# Residue replacements in a nanobody against Immunity protein 10

The target is Immunity protein 10 from Streptomyces.

Target sequence: MSNAVNRPEWLVRVVAVQENVPDSCFIVGIAEDEYGEGRYLTLQSGLEEPGEQERRLGLDSYCVVNETGGVHYGGIESVALSADQISFRFTSEAVGALSLPDQEMTLDIAPGSDVQNLRDGLRRVLTYGNPDKFPAELHI

Starting nanobody, numbered sequentially: DVQLQASGGGSVQAGGSLRLSCVASQNLFFYGTYGWYRQVPGSQRERVALINIFGIPYAGSVEGRFTISRDNAKNSIYLQMNNLKPEDSAVYYCRARFAGDYWGQGTQVTVSS

All structures and binding outcomes here come from computation rather than experiment.

## Round 1: F54Y and A99G

Problem: Binder F54 (CDR2) lies against target strand residues V14, A16, G29, I30, A31 and Y40, while A99 (CDR3) grazes target G69. What do F54Y and A99G do?

Solution: The variant is predicted to bind more tightly and becomes the current lead. Y54 keeps most of the packing, trades target Y40 for V15 and hydrogen-bonds to the I30 backbone. G99 brushes target Y40 and E67–G69. The new hydrogen bond plausibly helps, though neither replacement is tested alone.

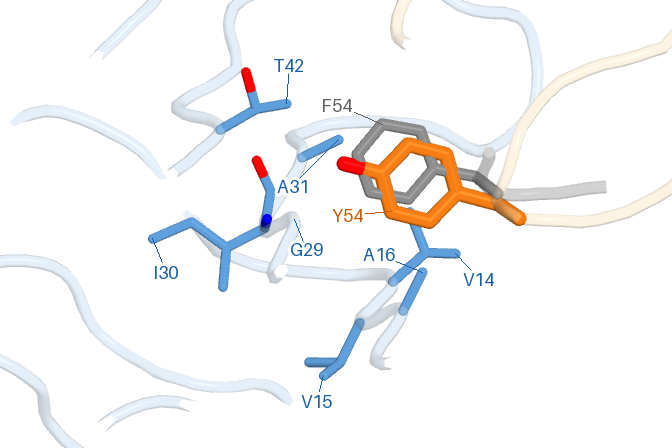
F54Y near target V14, A16 and I30, with the old side chain gray, the new one orange and target residues blue. Dashes in these pictures mark polar contacts in a single prediction; only those that persist from model to model count as bonds in the text.

## Round 2: F30Y and P57K

Problem: Binder F30 (CDR1) contacts target Q18, N20, C25 and I27, and P57 (CDR2) rests on target loop residue Y35. How do F30Y and P57K fare?

Solution: Predicted binding is much weaker. No reliable pose emerges, so contacts cannot explain the loss.

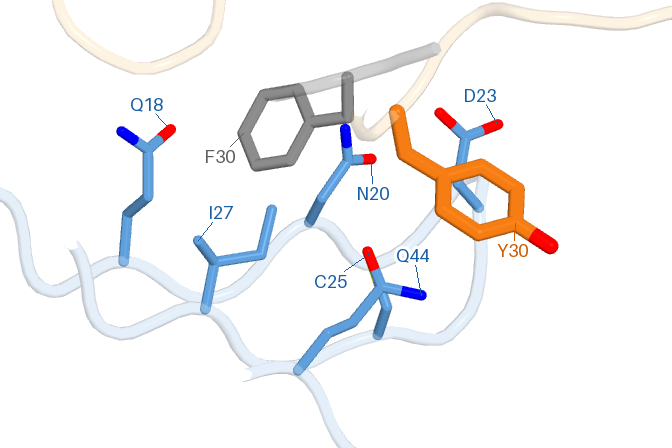
F30Y beside target Q18, N20, C25 and I27.

## Round 3: P57K and R97K

Problem: Binder R97 (CDR3) lies against target E37 and hydrogen-bonds to the G36 and E37 backbone. What if R97K accompanies P57K, beside target Y35?

Solution: This pair is predicted to bind far more weakly. Although position 97 keeps its positive charge, the binder's placement becomes uncertain.

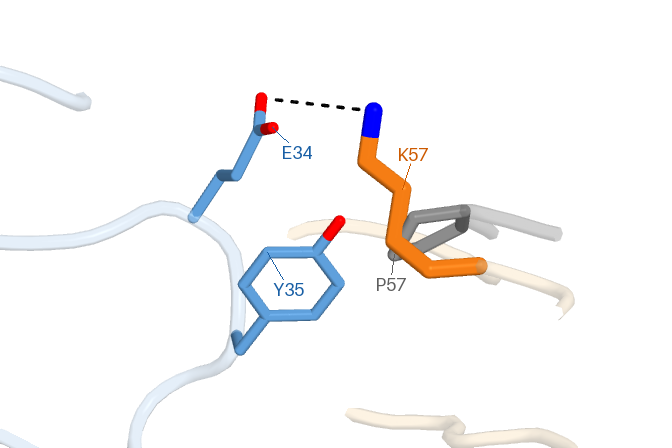
P57K beside target E34 and Y35.

## Round 4: F30Y, P57K and R97K

Problem: Binder F30, P57 and R97 meet the target around I27, Y35 and E37, respectively. What happens with F30Y, P57K and R97K together?

Solution: Modelled binding is much weaker, with no dependable structure to interpret.

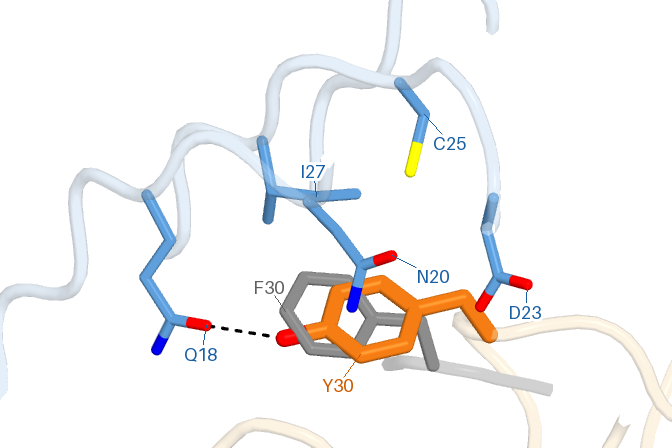
F30Y near target N20, D23, C25 and I27.

## Round 5: T33S, Y54F and R97G

Problem: Binder T33 (CDR1) touches target G36, while Y54 and R97 bond to the target backbone. What follows from T33S, Y54F and R97G?

Solution: The design is predicted to bind far more weakly. Its pose is unresolved, but removing the hydrogen-bonding groups at 54 and 97 may contribute.

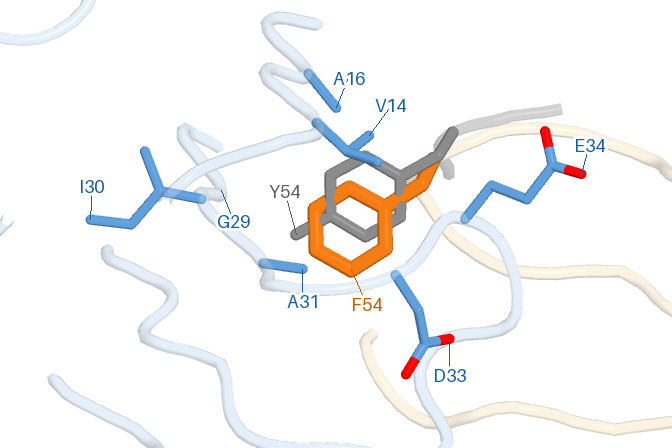
Y54F near target V14, A16, I30 and A31.

## Round 6: F30Y, Y54F and P57K

Problem: F30Y adds a hydroxyl near target I27, Y54F removes the one bonded to target I30, and P57K adds charge beside target Y35. What is the net effect?

Solution: Much weaker binding is predicted. Without a trustworthy pose, the cause stays open.

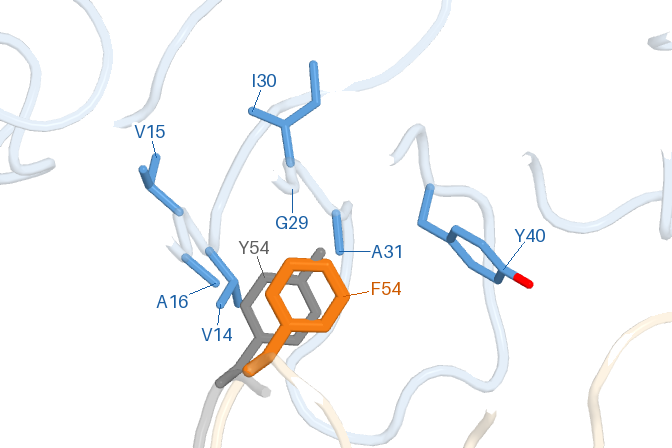
Y54F among target V15, G29, I30 and Y40.

## Round 7: F30M, I53T and R97E

Problem: Binder I53 (CDR2) contacts target A16, Q18 and I27, and its backbone bonds to Q18. F30 shares target I27, and R97 meets target E37. How do F30M, I53T and R97E perform?

Solution: The variant is expected to bind far more weakly and has no clear pose. Reduced hydrophobic bulk and repulsion between binder E97 and target E37 are possible causes.

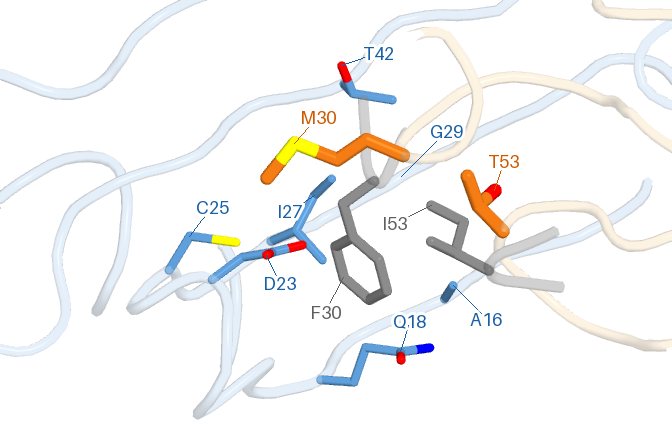
I53T and F30M laid onto the earlier design's pose, near target A16, Q18 and I27.

## Round 8: N52D and G99E

Problem: Binder N52 (CDR2) hydrogen-bonds to the target E34 backbone, and G99 skims target E67. What do N52D and G99E bring?

Solution: Computed binding weakens sharply. The geometry is uncertain, but adding negative charges near acidic target loops may be unfavorable.

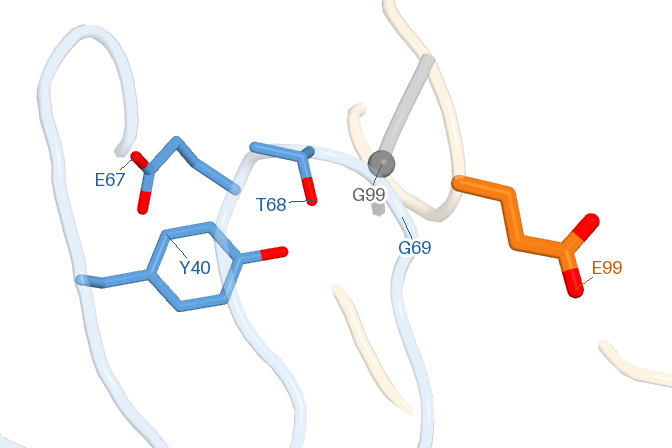
G99E laid onto the earlier design's pose, near target Y40, E67, T68 and G69.

## Round 9: F29P, P57K and R97K

Problem: Binder F29 (CDR1) has no lasting target contact, whereas P57 touches target Y35 and R97 bonds to target G36 and E37. What results from F29P, P57K and R97K?

Solution: This design is predicted to bind more tightly and becomes the current lead. K57 lies along target E34 and Y35, forming a salt bridge with E34, and K97 forms one with target E37. Framework R47 loses its own bridge to E37, while F30 and I53 lose packing against target C25 and Q18, respectively.

Lysines seem suited to this acidic loop, yet the same pair fares badly in round 3, so F29P makes the difference in this combination. P29 has no stable target contact either, but proline may help by restricting the shape of CDR1.

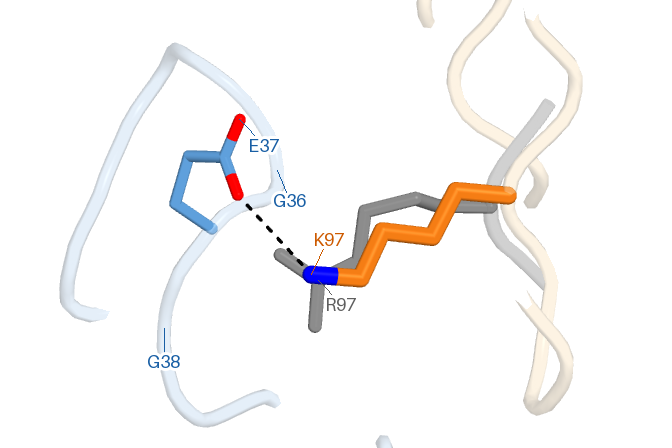
R97K beside target G36, E37 and G38.

## Round 10: Y31F, R95S and G99Y

Problem: Binder Y31 (CDR1) rests on target T42 and V65, R95 (CDR3) forms a salt bridge with target E37, and G99 brushes target E67–G69. How do Y31F, R95S and G99Y fare?

Solution: The prediction is much weaker binding, without a reliable pose. Serine cannot keep the salt bridge, which may be part of the reason.

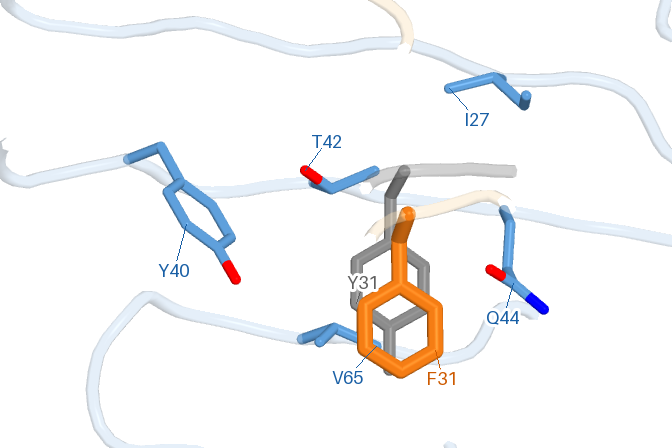
Y31F near target T42, Q44 and V65.

## Round 11: N52W and Y54V

Problem: Binder N52 bonds to target E34, and Y54 covers the target strands around I30. What happens when N52W and Y54V redistribute their bulk?

Solution: The variant is predicted to bind far more weakly, and its pose shifts. W52 contacts target A31, E34–G36 and Y40, but V54 reaches only target A16. Binder F30 leaves target N20 and I27 for Q44. The new packing apparently cannot offset the lost backbone hydrogen bonds and strand coverage.

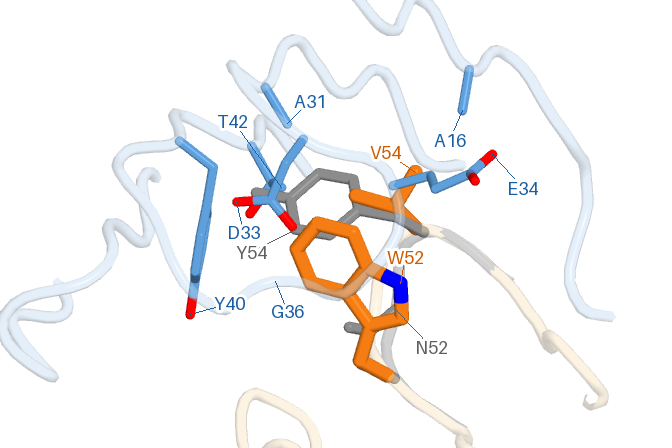
Y54V and N52W near target A16, A31 and E34, with the old binder laid onto the new pose.

## Round 12: F98P and G99I

Problem: In CDR3, F98 and G99 both graze target Y40, and G99 also skims target E67–G69. What do F98P and G99I do?

Solution: Predicted affinity falls steeply, and no clear pose remains. Proline and branched isoleucine may distort the binder's loop.

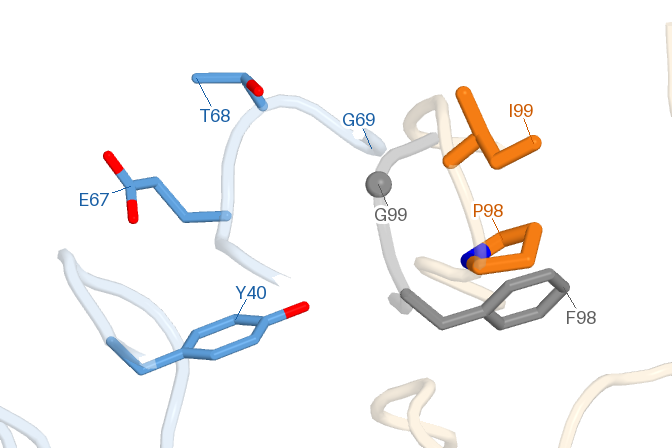
G99I and F98P near target Y40 and E67–G69.

## Round 13: Y31E, N52A and G99T

Problem: Binder Y31 contacts target T42 and V65, N52 bonds to target E34, and G99 lies near target T68. What follows from Y31E, N52A and G99T?

Solution: The design is expected to bind much more weakly. Its placement is unresolved, though losing an aromatic ring and a hydrogen bond could both matter.

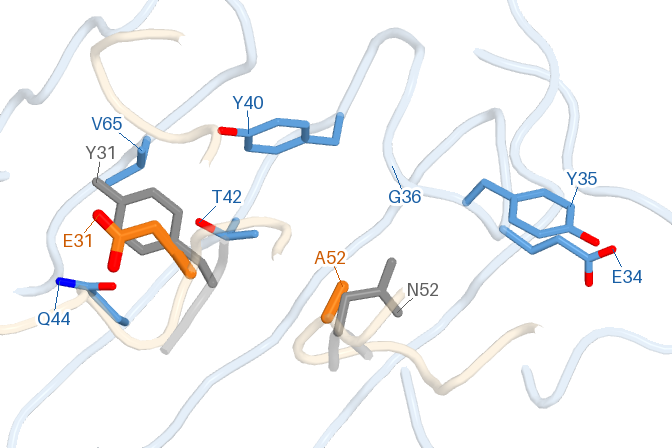
Y31E and N52A near target E34, T42 and V65.

## Round 14: Y54H and G99M

Problem: Binder Y54 spans target V14–A16 and bonds to I30, while G99 brushes target Y40. How do Y54H and G99M compare?

Solution: Modelled binding is far weaker, with no convincing pose. Histidine may cover the strands less well, or methionine may crowd the site.

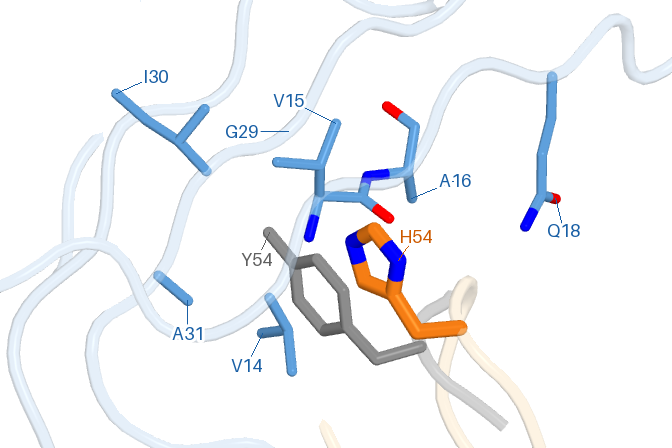
Y54H laid onto the earlier design's pose, near target V14, A16 and I30.

## Round 15: F30Y, R95K and F98Q

Problem: Binder F30 touches target N20 and I27, R95 pairs with target E37, and F98 grazes target Y40. What comes of F30Y, R95K and F98Q?

Solution: The variant is predicted to bind much more weakly. Y30 contacts target C25, I27, T42 and Q44, hydrogen-bonding to Q44, and Q98 skims target G69. K95 makes no lasting contact, so the lost salt bridge may contribute.

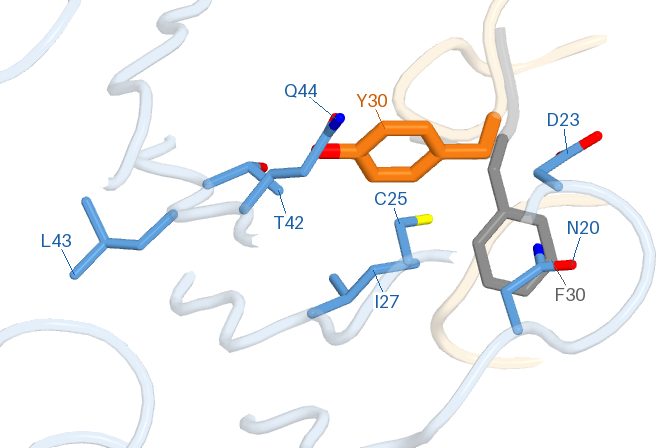
F30Y among target C25, I27, T42 and Q44.

## Round 16: L50A, K57R and R95K

Problem: Binder L50 (CDR2) leans on target Y35, while K57 and R95 pair with target E34 and E37, respectively. What do L50A, K57R and R95K change?

Solution: Far weaker binding is predicted. Both salt bridges persist and A50 still meets Y35, although binder F30 trades target N20 for C25 and Q44. These contacts do not readily explain so large a loss.

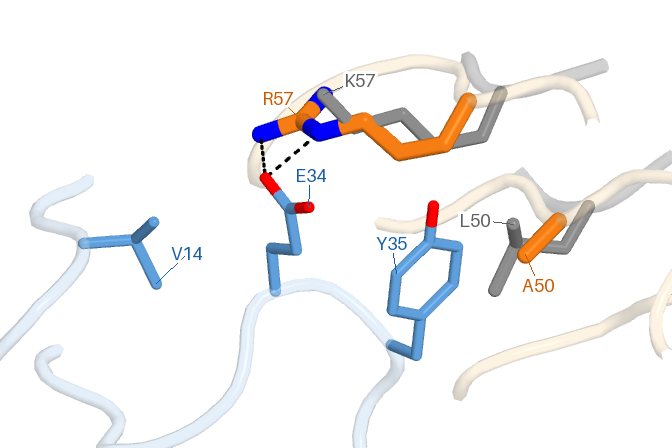
K57R and L50A near target V14, E34 and Y35.

## The final design and what this target wants

The round 9 design, carrying F29P, F54Y, P57K, R97K and A99G, is the best overall. It is predicted to bind far more tightly than the start, with moderate confidence in its modelled interface.

Final sequence: DVQLQASGGGSVQAGGSLRLSCVASQNLPFYGTYGWYRQVPGSQRERVALINIYGIKYAGSVEGRFTISRDNAKNSIYLQMNNLKPEDSAVYYCRAKFGGDYWGQGTQVTVSS

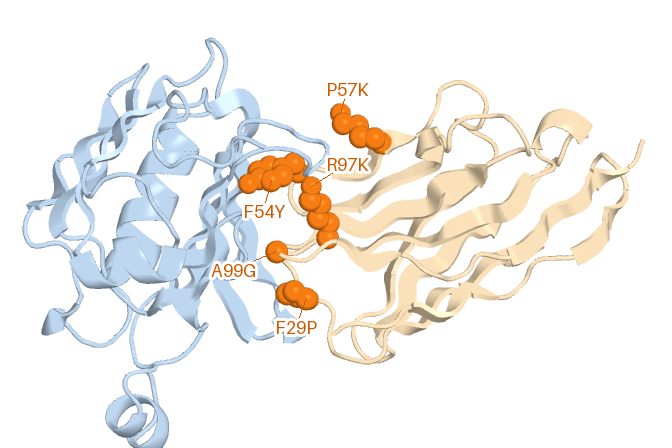
The final complex, with the target pale blue, the binder pale orange and side chains that differ from the start as orange spheres.

Against the target's strands, the predictions favor aromatic or hydrophobic binder residues: F30, Y31, I53 and Y54, whose hydroxyl can reach the target backbone. At the target's acidic E34–E37 loop, they favor positive K57, R95 and K97, hydrogen-bonding N52, and L50 against target Y35. The lysine pair is favored only alongside P29.

The predictions disfavor designs that put acidic residues near the target's glutamates, shrink position 54, replace F30 or enlarge G99. Each of these changes comes with others, so its individual cost remains an inference.